# Designing a minibinder against a Clostridium sigma factor

The site on this Clostridium sigma-70 family RNA polymerase sigma factor poses a problem of mixed chemistry. Its largely helical surface sets tryptophan, methionine and isoleucines among asparagines, serines and glutamates, so a binder has to cover greasy side chains while accommodating their polar neighbours. All structures and changes in binding described here are computed, not measured.

Target sequence: MDKDSFRKTERMLYNYFKKNKIIQHKHNLINILNKRIEEIEEDIKKTNVRIDYDLQATPGGERVQTSSTGTSYAERAIIKAIENLEKEKTDKQQQILNIKSYIAELEEESSSIECNIGMLNEEDKKFIELKYGKELSVEEVGSEMGMCRSVAYDKRKELVNNIMIWNEIIK

Starting design, an 82-residue minibinder: MSDFSERARRLNDPSELYKLFIEVVREFLETDDLAEMEEALEILERIVEKISDRIPPPYIRMLRRAVSKLRRRYEARKAAQQ

Co-folded model of the target and the binder:
């Protein structure tokens, strides 16, 4: 067993869980942005209803449908507010697209590690998550899972060596 | 190799089949014997077929790509020896 390859594989596992935490945070941010977009869309609908109401309720003497010299100051202010809301909506939509592109790049880089972890049984997944996700020592993982020190060190060696095999296949 | 073949037939749990897959790959990489390499490939293909309905498609594609790369290595070694 190559000691340098073992350490490299451990670094990949630590880095995988850092990427996983980043991806989860980015998904939460997407949810927040989607919620803001929904609020903006509702505000636009309410503002458009107010414009229709105000135009119908305005006394006909000053504003006649056949003589359009311009919109009132109040109507222009409401239209400007809608334009600003539409700009904010577009900005939030662009932010979501950028976040999704970033997530796709991270997921592509992590695909083999993700597959290896995903196919483990629940005990081995827990060991990997405690060791590399929560960054516990092997002894701390052993205490958490109810295994003695020697068993915990053997488990780490087994799991890391199994992941190292994928690097051999790629060569 | 006969032990690996029997386990591939008996095991049904995806995680156990995956561990077996890794063990067989390790044996394939460590042997110089073409007959053992060929037997390992047959066992790997059987494992992939058996697990294919039980794991997500991206994982299936990754396993199949790995087997394809190992088969190309075998065919290259076989051709060089003949």
């Amino acid at each position: 067993m190559d000691k340098d390859s073992f350490r490299k594989t451990e670094r990949m596992l630590y880095n995988y869980f850092k990427k996983n935490k980043i991806i989860q945070h980015k998904h939460n941010l997407i949810n927040i942005l989607n919620k803001r977009i929904e609020e903006i869309e509702e505000d636009i609908k309410k503002t458009n209803v107010r414009i229709d109401y105000d135009l119908q309720a305005t006394p006909g003497g000053e504003r006649v449908q056949t003589s359009s010299t311009g919109t009132s100051y109040a109507e222009r202010a409401i239209i400007k507010a809608i334009e600003n809301l539409e700009k904010e909506k577009t900005d939030k939509q662009q932010q979501i697209l950028n976040i999704k592109s970033y997530i796709a790049e991270l997921e592509e880089e992590s695909s083999s590690i993700e597959c290896n972890i995903g196919m483990l049984n629940e005990e081995d997944k827990k060991f990997i998550e405690l060791k590399y996700g929560k960054e516990l020592s092997v002894e701390e993982v052993g205490s958490e899972m109810g295994m003695c020190r020697s068993v915990a060190y053997d488990k780490r060696k087994e799991l890391v060596n199994n992941i190292m095999i994928w690097n051999e296949i790629i060569k | 190799m006969s032990d690996f073949s029997e386990r591939a037939r008996r095991l049904n749990d995806p995680s156990e089949l995956y561990k077996l897959f890794i063990e067989v790959v390790r044996e394939f990489l460590e042997t110089d014997d073409l007959a053992e390499m060929e037997e390992a490939l047959e066992i790997l293909e059987r494992i992939v077929e058996k697990i294919s309905d039980r794991i997500p498609p991206p994982y299936i594609r990754m396993l199949r790509r790995a087997v394809s790369k190992l088969r190309r290595r075998y065919e290259a070694r076989k051709a060089a020896q003949q």

The binder meets the site mainly through helices 2 and 4. Each round makes a substitution in the best design so far and is compared with that design. Residues numbered above 100 belong to the target, and the others to the binder unless stated.

## Round 1: R26Y

The predicted effect of R26Y on binding is a loss. In helix 2, arginine hydrogen-bonds to the target's N162 and lies against I165. Tyrosine keeps the I165 contact but bonds to the N161 backbone instead, apparently a poor exchange even though L29 also gains I165.

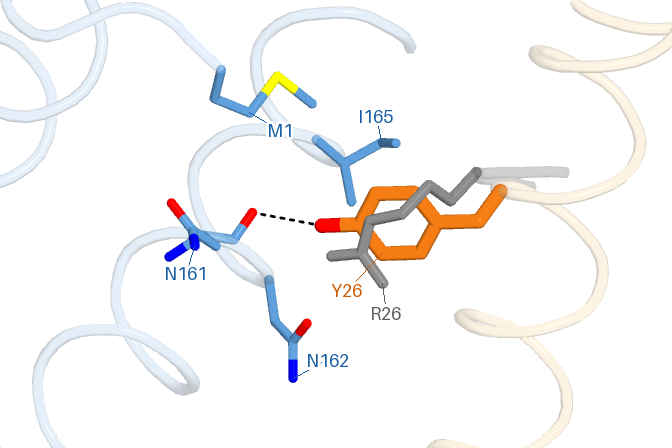
R26Y near the target's N161, N162 and I165, with the old side chain in gray, the new one in orange and target residues in blue. Only one of the repeated predictions is pictured each time, with dashes for its possible hydrogen bonds; the text goes by what most predictions agree on, which may be fewer bonds.

## Round 2: I55R

This round examines I55R, which leaves modelled binding about the same. The loop isoleucine only grazes M119, whereas arginine rests against it. Elsewhere, A66 loses I169 and R73 loses its hydrogen bond to the E168 backbone, possibly cancelling any benefit.

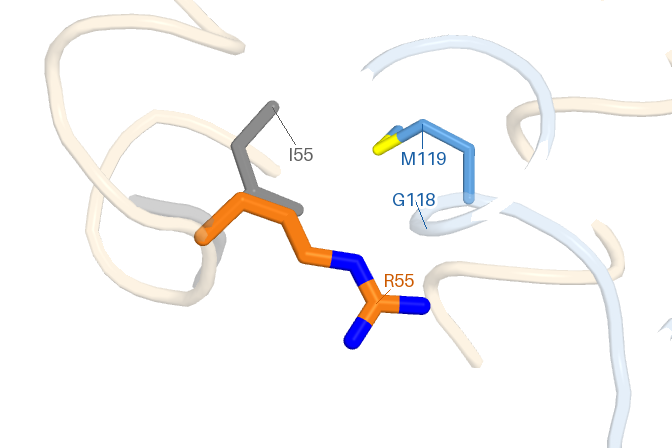
I55R with the target's G118 and M119.

## Round 3: K69L

K69L is expected to make binding neither stronger nor weaker. Both side chains reach I169 from helix 4, suggesting that lysine's hydrocarbon stem already does what leucine can do here.

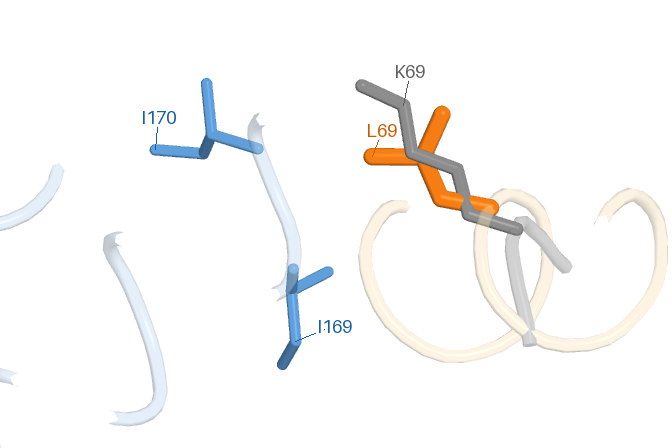
K69L with the target's I169 and I170.

## Round 4: I22M

With I22M, predicted binding improves. Isoleucine in helix 2 contacts N162 and W166; methionine keeps both and adds I165. Its longer, flexible chain may follow this surface more closely. M22 is carried forward.

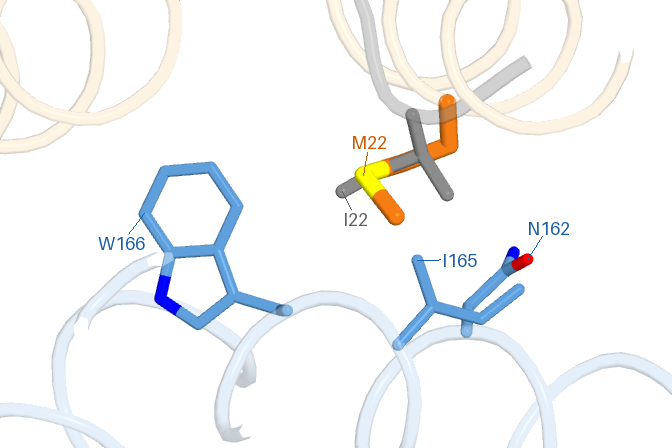
I22M with the target's N162, I165 and W166.

## Round 5: R65L

For R65L, computed affinity is essentially flat. Leucine in helix 4 settles against I170, which arginine only brushes, and M62 also reaches I170. The extra nonpolar contact brings no clear benefit, so R65 stays.

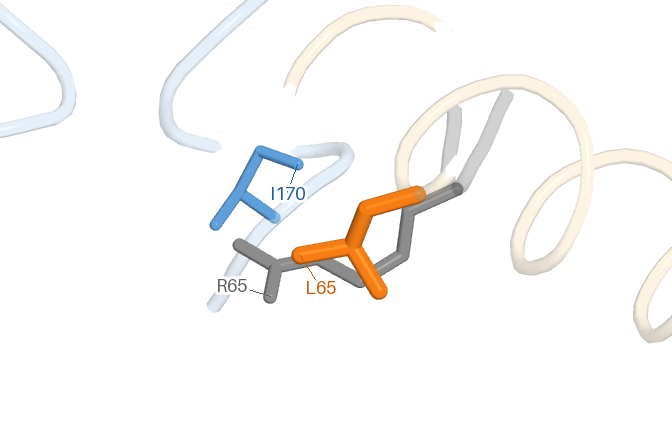
R65L with the target's I170.

## Round 6: M22S

M22S comes out as a predicted loss for binding. Serine replaces methionine's packing against N162, I165 and W166 with hydrogen bonds to N162 and W166. Y18 gains a bond to N162 while R26 loses its own. The new polar contacts probably cannot repay the lost nonpolar coverage.

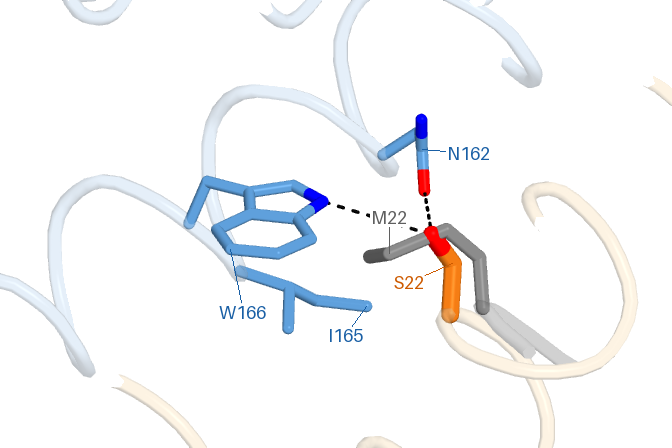
M22S with the target's N162, I165 and W166.

## Round 7: A66Y

The prediction for A66Y is a loss in binding. Alanine in helix 4 sits against W166. Tyrosine extends to I169 and I170 as well, but M62 loses S112, hinting that the large ring disturbs how the helix seats.

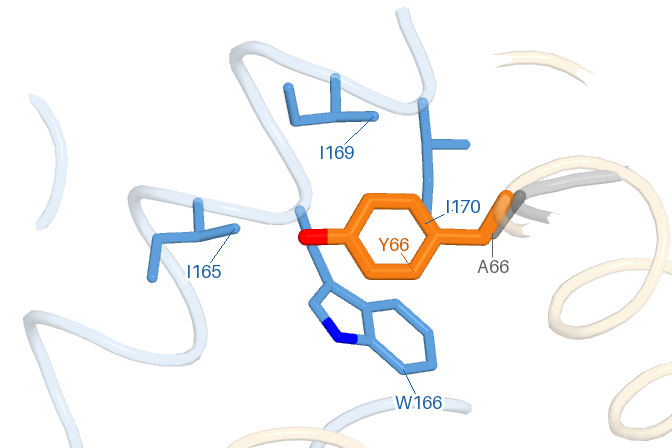
A66Y with the target's W166, I169 and I170.

## Round 8: M22F

This round tests M22F, which diminishes modelled binding. Phenylalanine touches N162, I165 and W166 just as methionine does, and V25 gains I165. The contacts do not explain the loss, though a rigid ring may fit less comfortably.

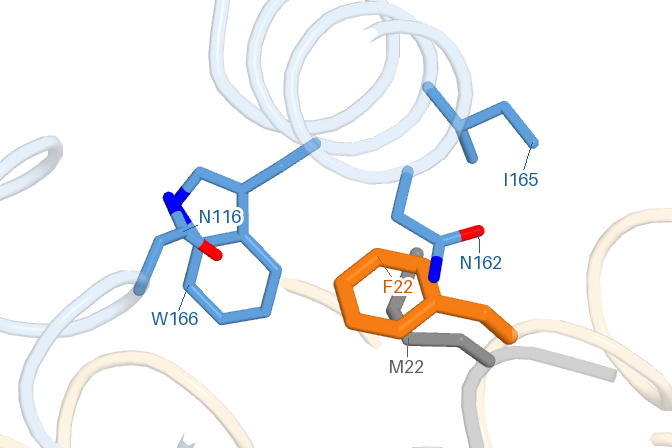
M22F with the target's N162, I165 and W166.

## Round 9: L63H

L63H is expected to make binding stronger. In the best design so far, this helix 4 leucine contacts W166. Histidine spans both W166 and M119, and M62 gains I170. A compact, flat ring plausibly suits the space between the indole and the sulfur-bearing chain. H63 joins M22 in the design.

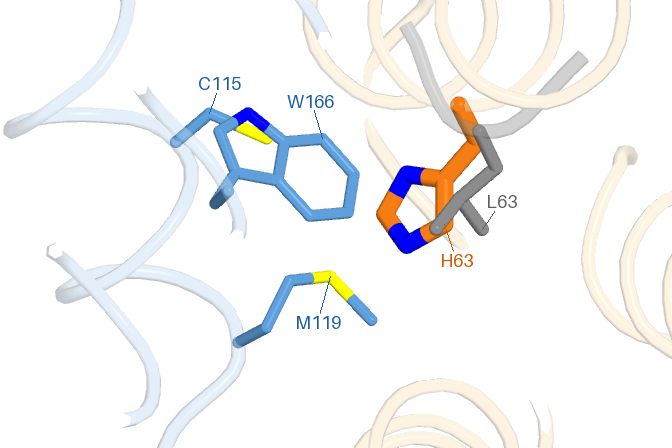
L63H with the target's C115, M119 and W166.

## Round 10: F28Y

With F28Y, predicted binding holds about steady. Neither ring at this helix 2 position makes lasting contact with the target, so the added hydroxyl has no evident partner there.

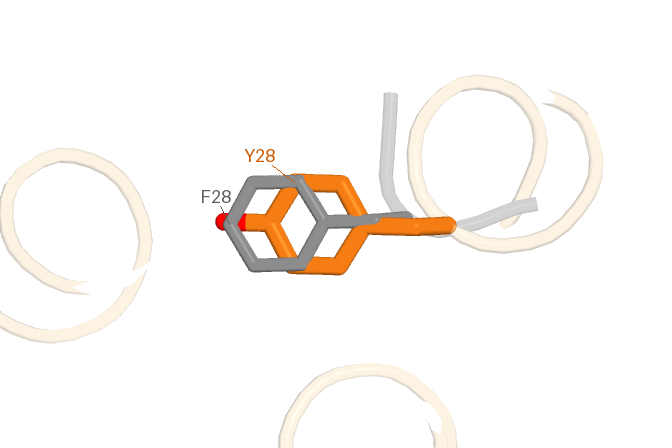
F28Y, with no target residue close enough to be drawn.

## Round 11: M62L

For M62L, computed affinity shows little movement. Methionine in helix 4 touches S112, C115, W166 and I170, while leucine retains only C115. Methionine's wider reach therefore seems dispensable, although it stays in the design.

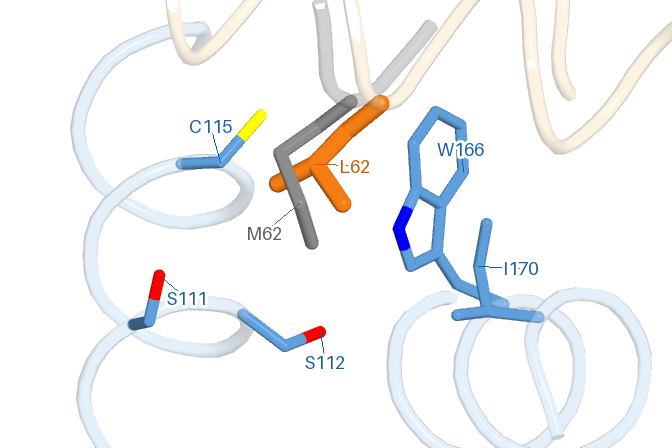
M62L with the target's S112, C115, W166 and I170.

## Round 12: F21N

F21N amounts to a predicted loss for binding. Phenylalanine in helix 2 lies against W166, which the smaller, polar asparagine scarcely reaches. Y18 also loses its packing with N116, and H63 with M119, suggesting that the ring supports the surrounding interface too.

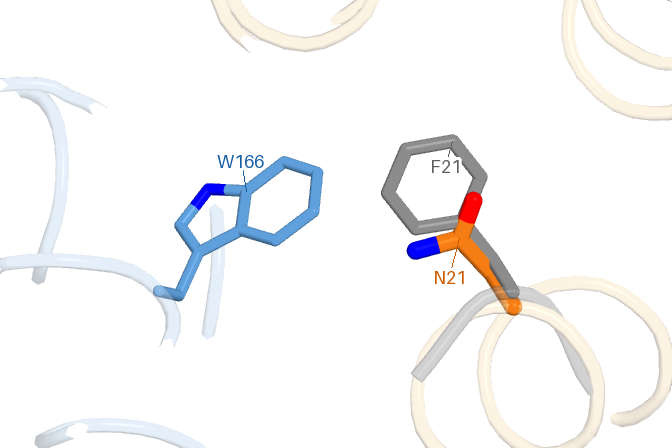
F21N with the target's W166.

## Round 13: A66G

The predicted result of A66G is a loss in binding. Alanine's methyl group meets W166, while glycine only skims W166, I169 and I170 and may also loosen the helix. Given round 7, this position seems to need a side chain, but a small one.

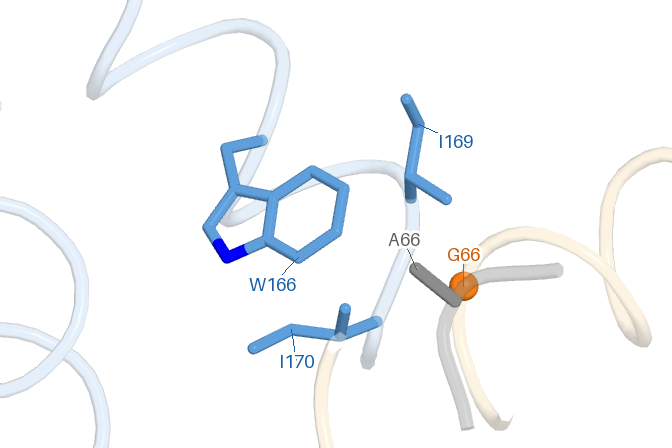
A66G with the target's W166, I169 and I170.

## Round 14: M22I

This round examines M22I, which leaves modelled binding largely unaffected. The original isoleucine keeps N162 and W166 but gives up I165. M22 is retained, but its advantage in round 4 may be modest or depend on the background, which now includes H63.

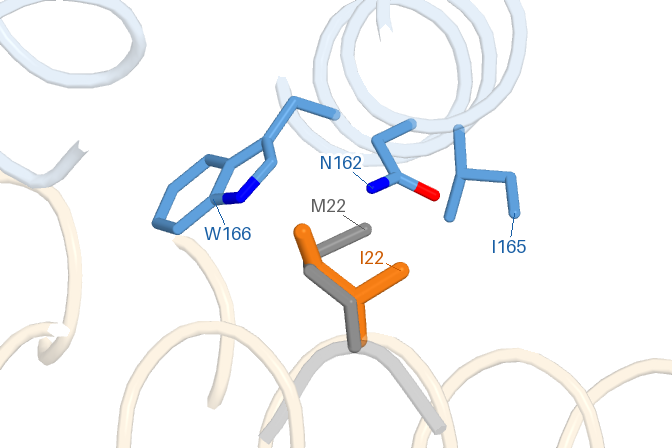
M22I with the target's N162, I165 and W166.

## Round 15: I51E

I51E is expected to make binding much weaker. Isoleucine in helix 3 has only a glancing contact with M119, and glutamate has no lasting target contact. Y18 loses its packing with N116, and I55 with M119. The damage is probably indirect, with a charge unsettling the nonpolar packing that positions these residues.

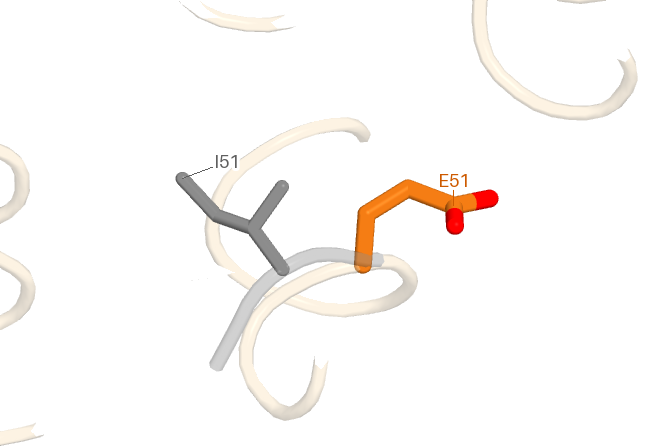
I51E, with the old binder laid onto the new pose and no target residue close enough to be drawn.

## Round 16: Y18L

With Y18L, predicted binding deteriorates sharply. Tyrosine in helix 2 hydrogen-bonds to N116 and fits against N116, M119 and W166, whereas leucine merely grazes M119. S15 also loses N121, and I55 loses M119. Ring and hydroxyl disappear together, so this round cannot separate their roles.

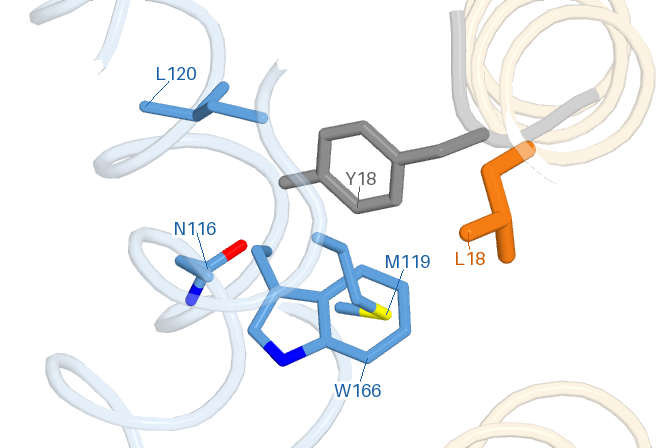
Y18L with the target's N116, M119 and W166.

## Round 17: Y18F

For Y18F, computed affinity goes up. Phenylalanine gives up the hydrogen bond to N116 but preserves the packing with N116, M119 and W166. A66 gains I169 and K69 gains K171, while R26 loses its bond to N162. The ring appears to be what matters, and the hydroxyl may cost more to bury than its bond returns. F18 is kept.

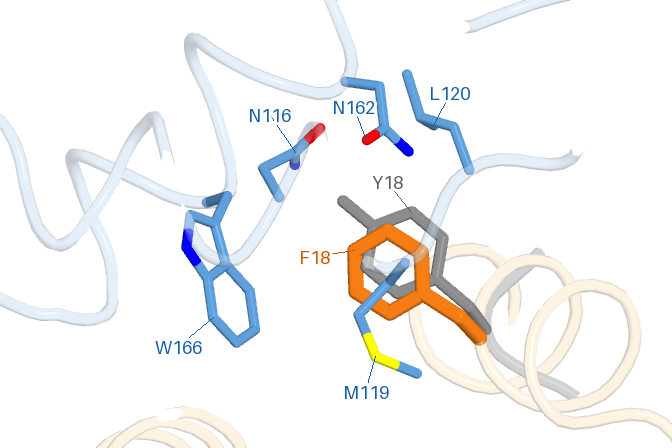
Y18F with the target's N116, M119 and W166.

## The resulting design

The best design overall carries Y18F, I22M and L63H. It is predicted to bind far better than the starting design, and its interface is modelled with confidence.

Final sequence: MSDFSERARRLNDPSELFKLFMEVVREFLETDDLAEMEEALEILERIVEKISDRIPPPYIRMHRRAVSKLRRRYEARKAAQQ

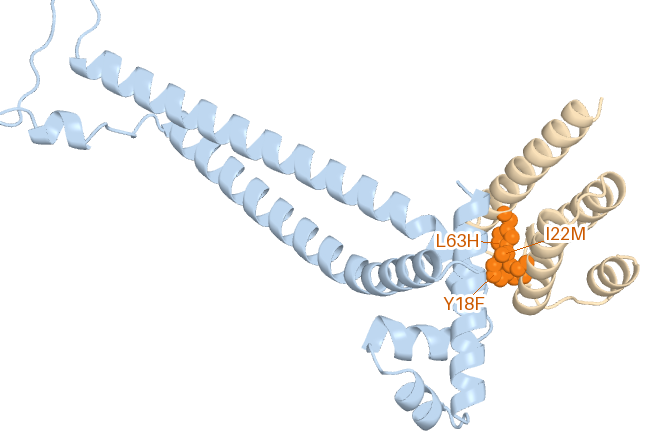
The final complex, with the target in pale blue, the binder in pale orange and side chains that differ from the start as orange spheres.

## What this target wants

The predictions favor close, mostly nonpolar packing around the target's W166 and M119. On binder helix 2, they favor an aromatic ring at 18, preferably phenylalanine, another phenylalanine at 21, and a medium-sized nonpolar chain at 22, where methionine has an uncertain edge over isoleucine. Arginine does better than tyrosine at 26.

On helix 4, they favor histidine over leucine at 63 and alanine at 66. Y59 covers C115, G118 and M119, but its importance is untested. Positions 28, 55, 62, 65 and 69 tolerate the substitutions tried.

The changes to avoid are losing the ring at 18 or 21, placing serine or phenylalanine at 22, placing glycine or tyrosine at 66, and putting glutamate in place of the supporting I51. Across these predictions, a good fit appears to matter more than extra contacts or hydrogen bonds.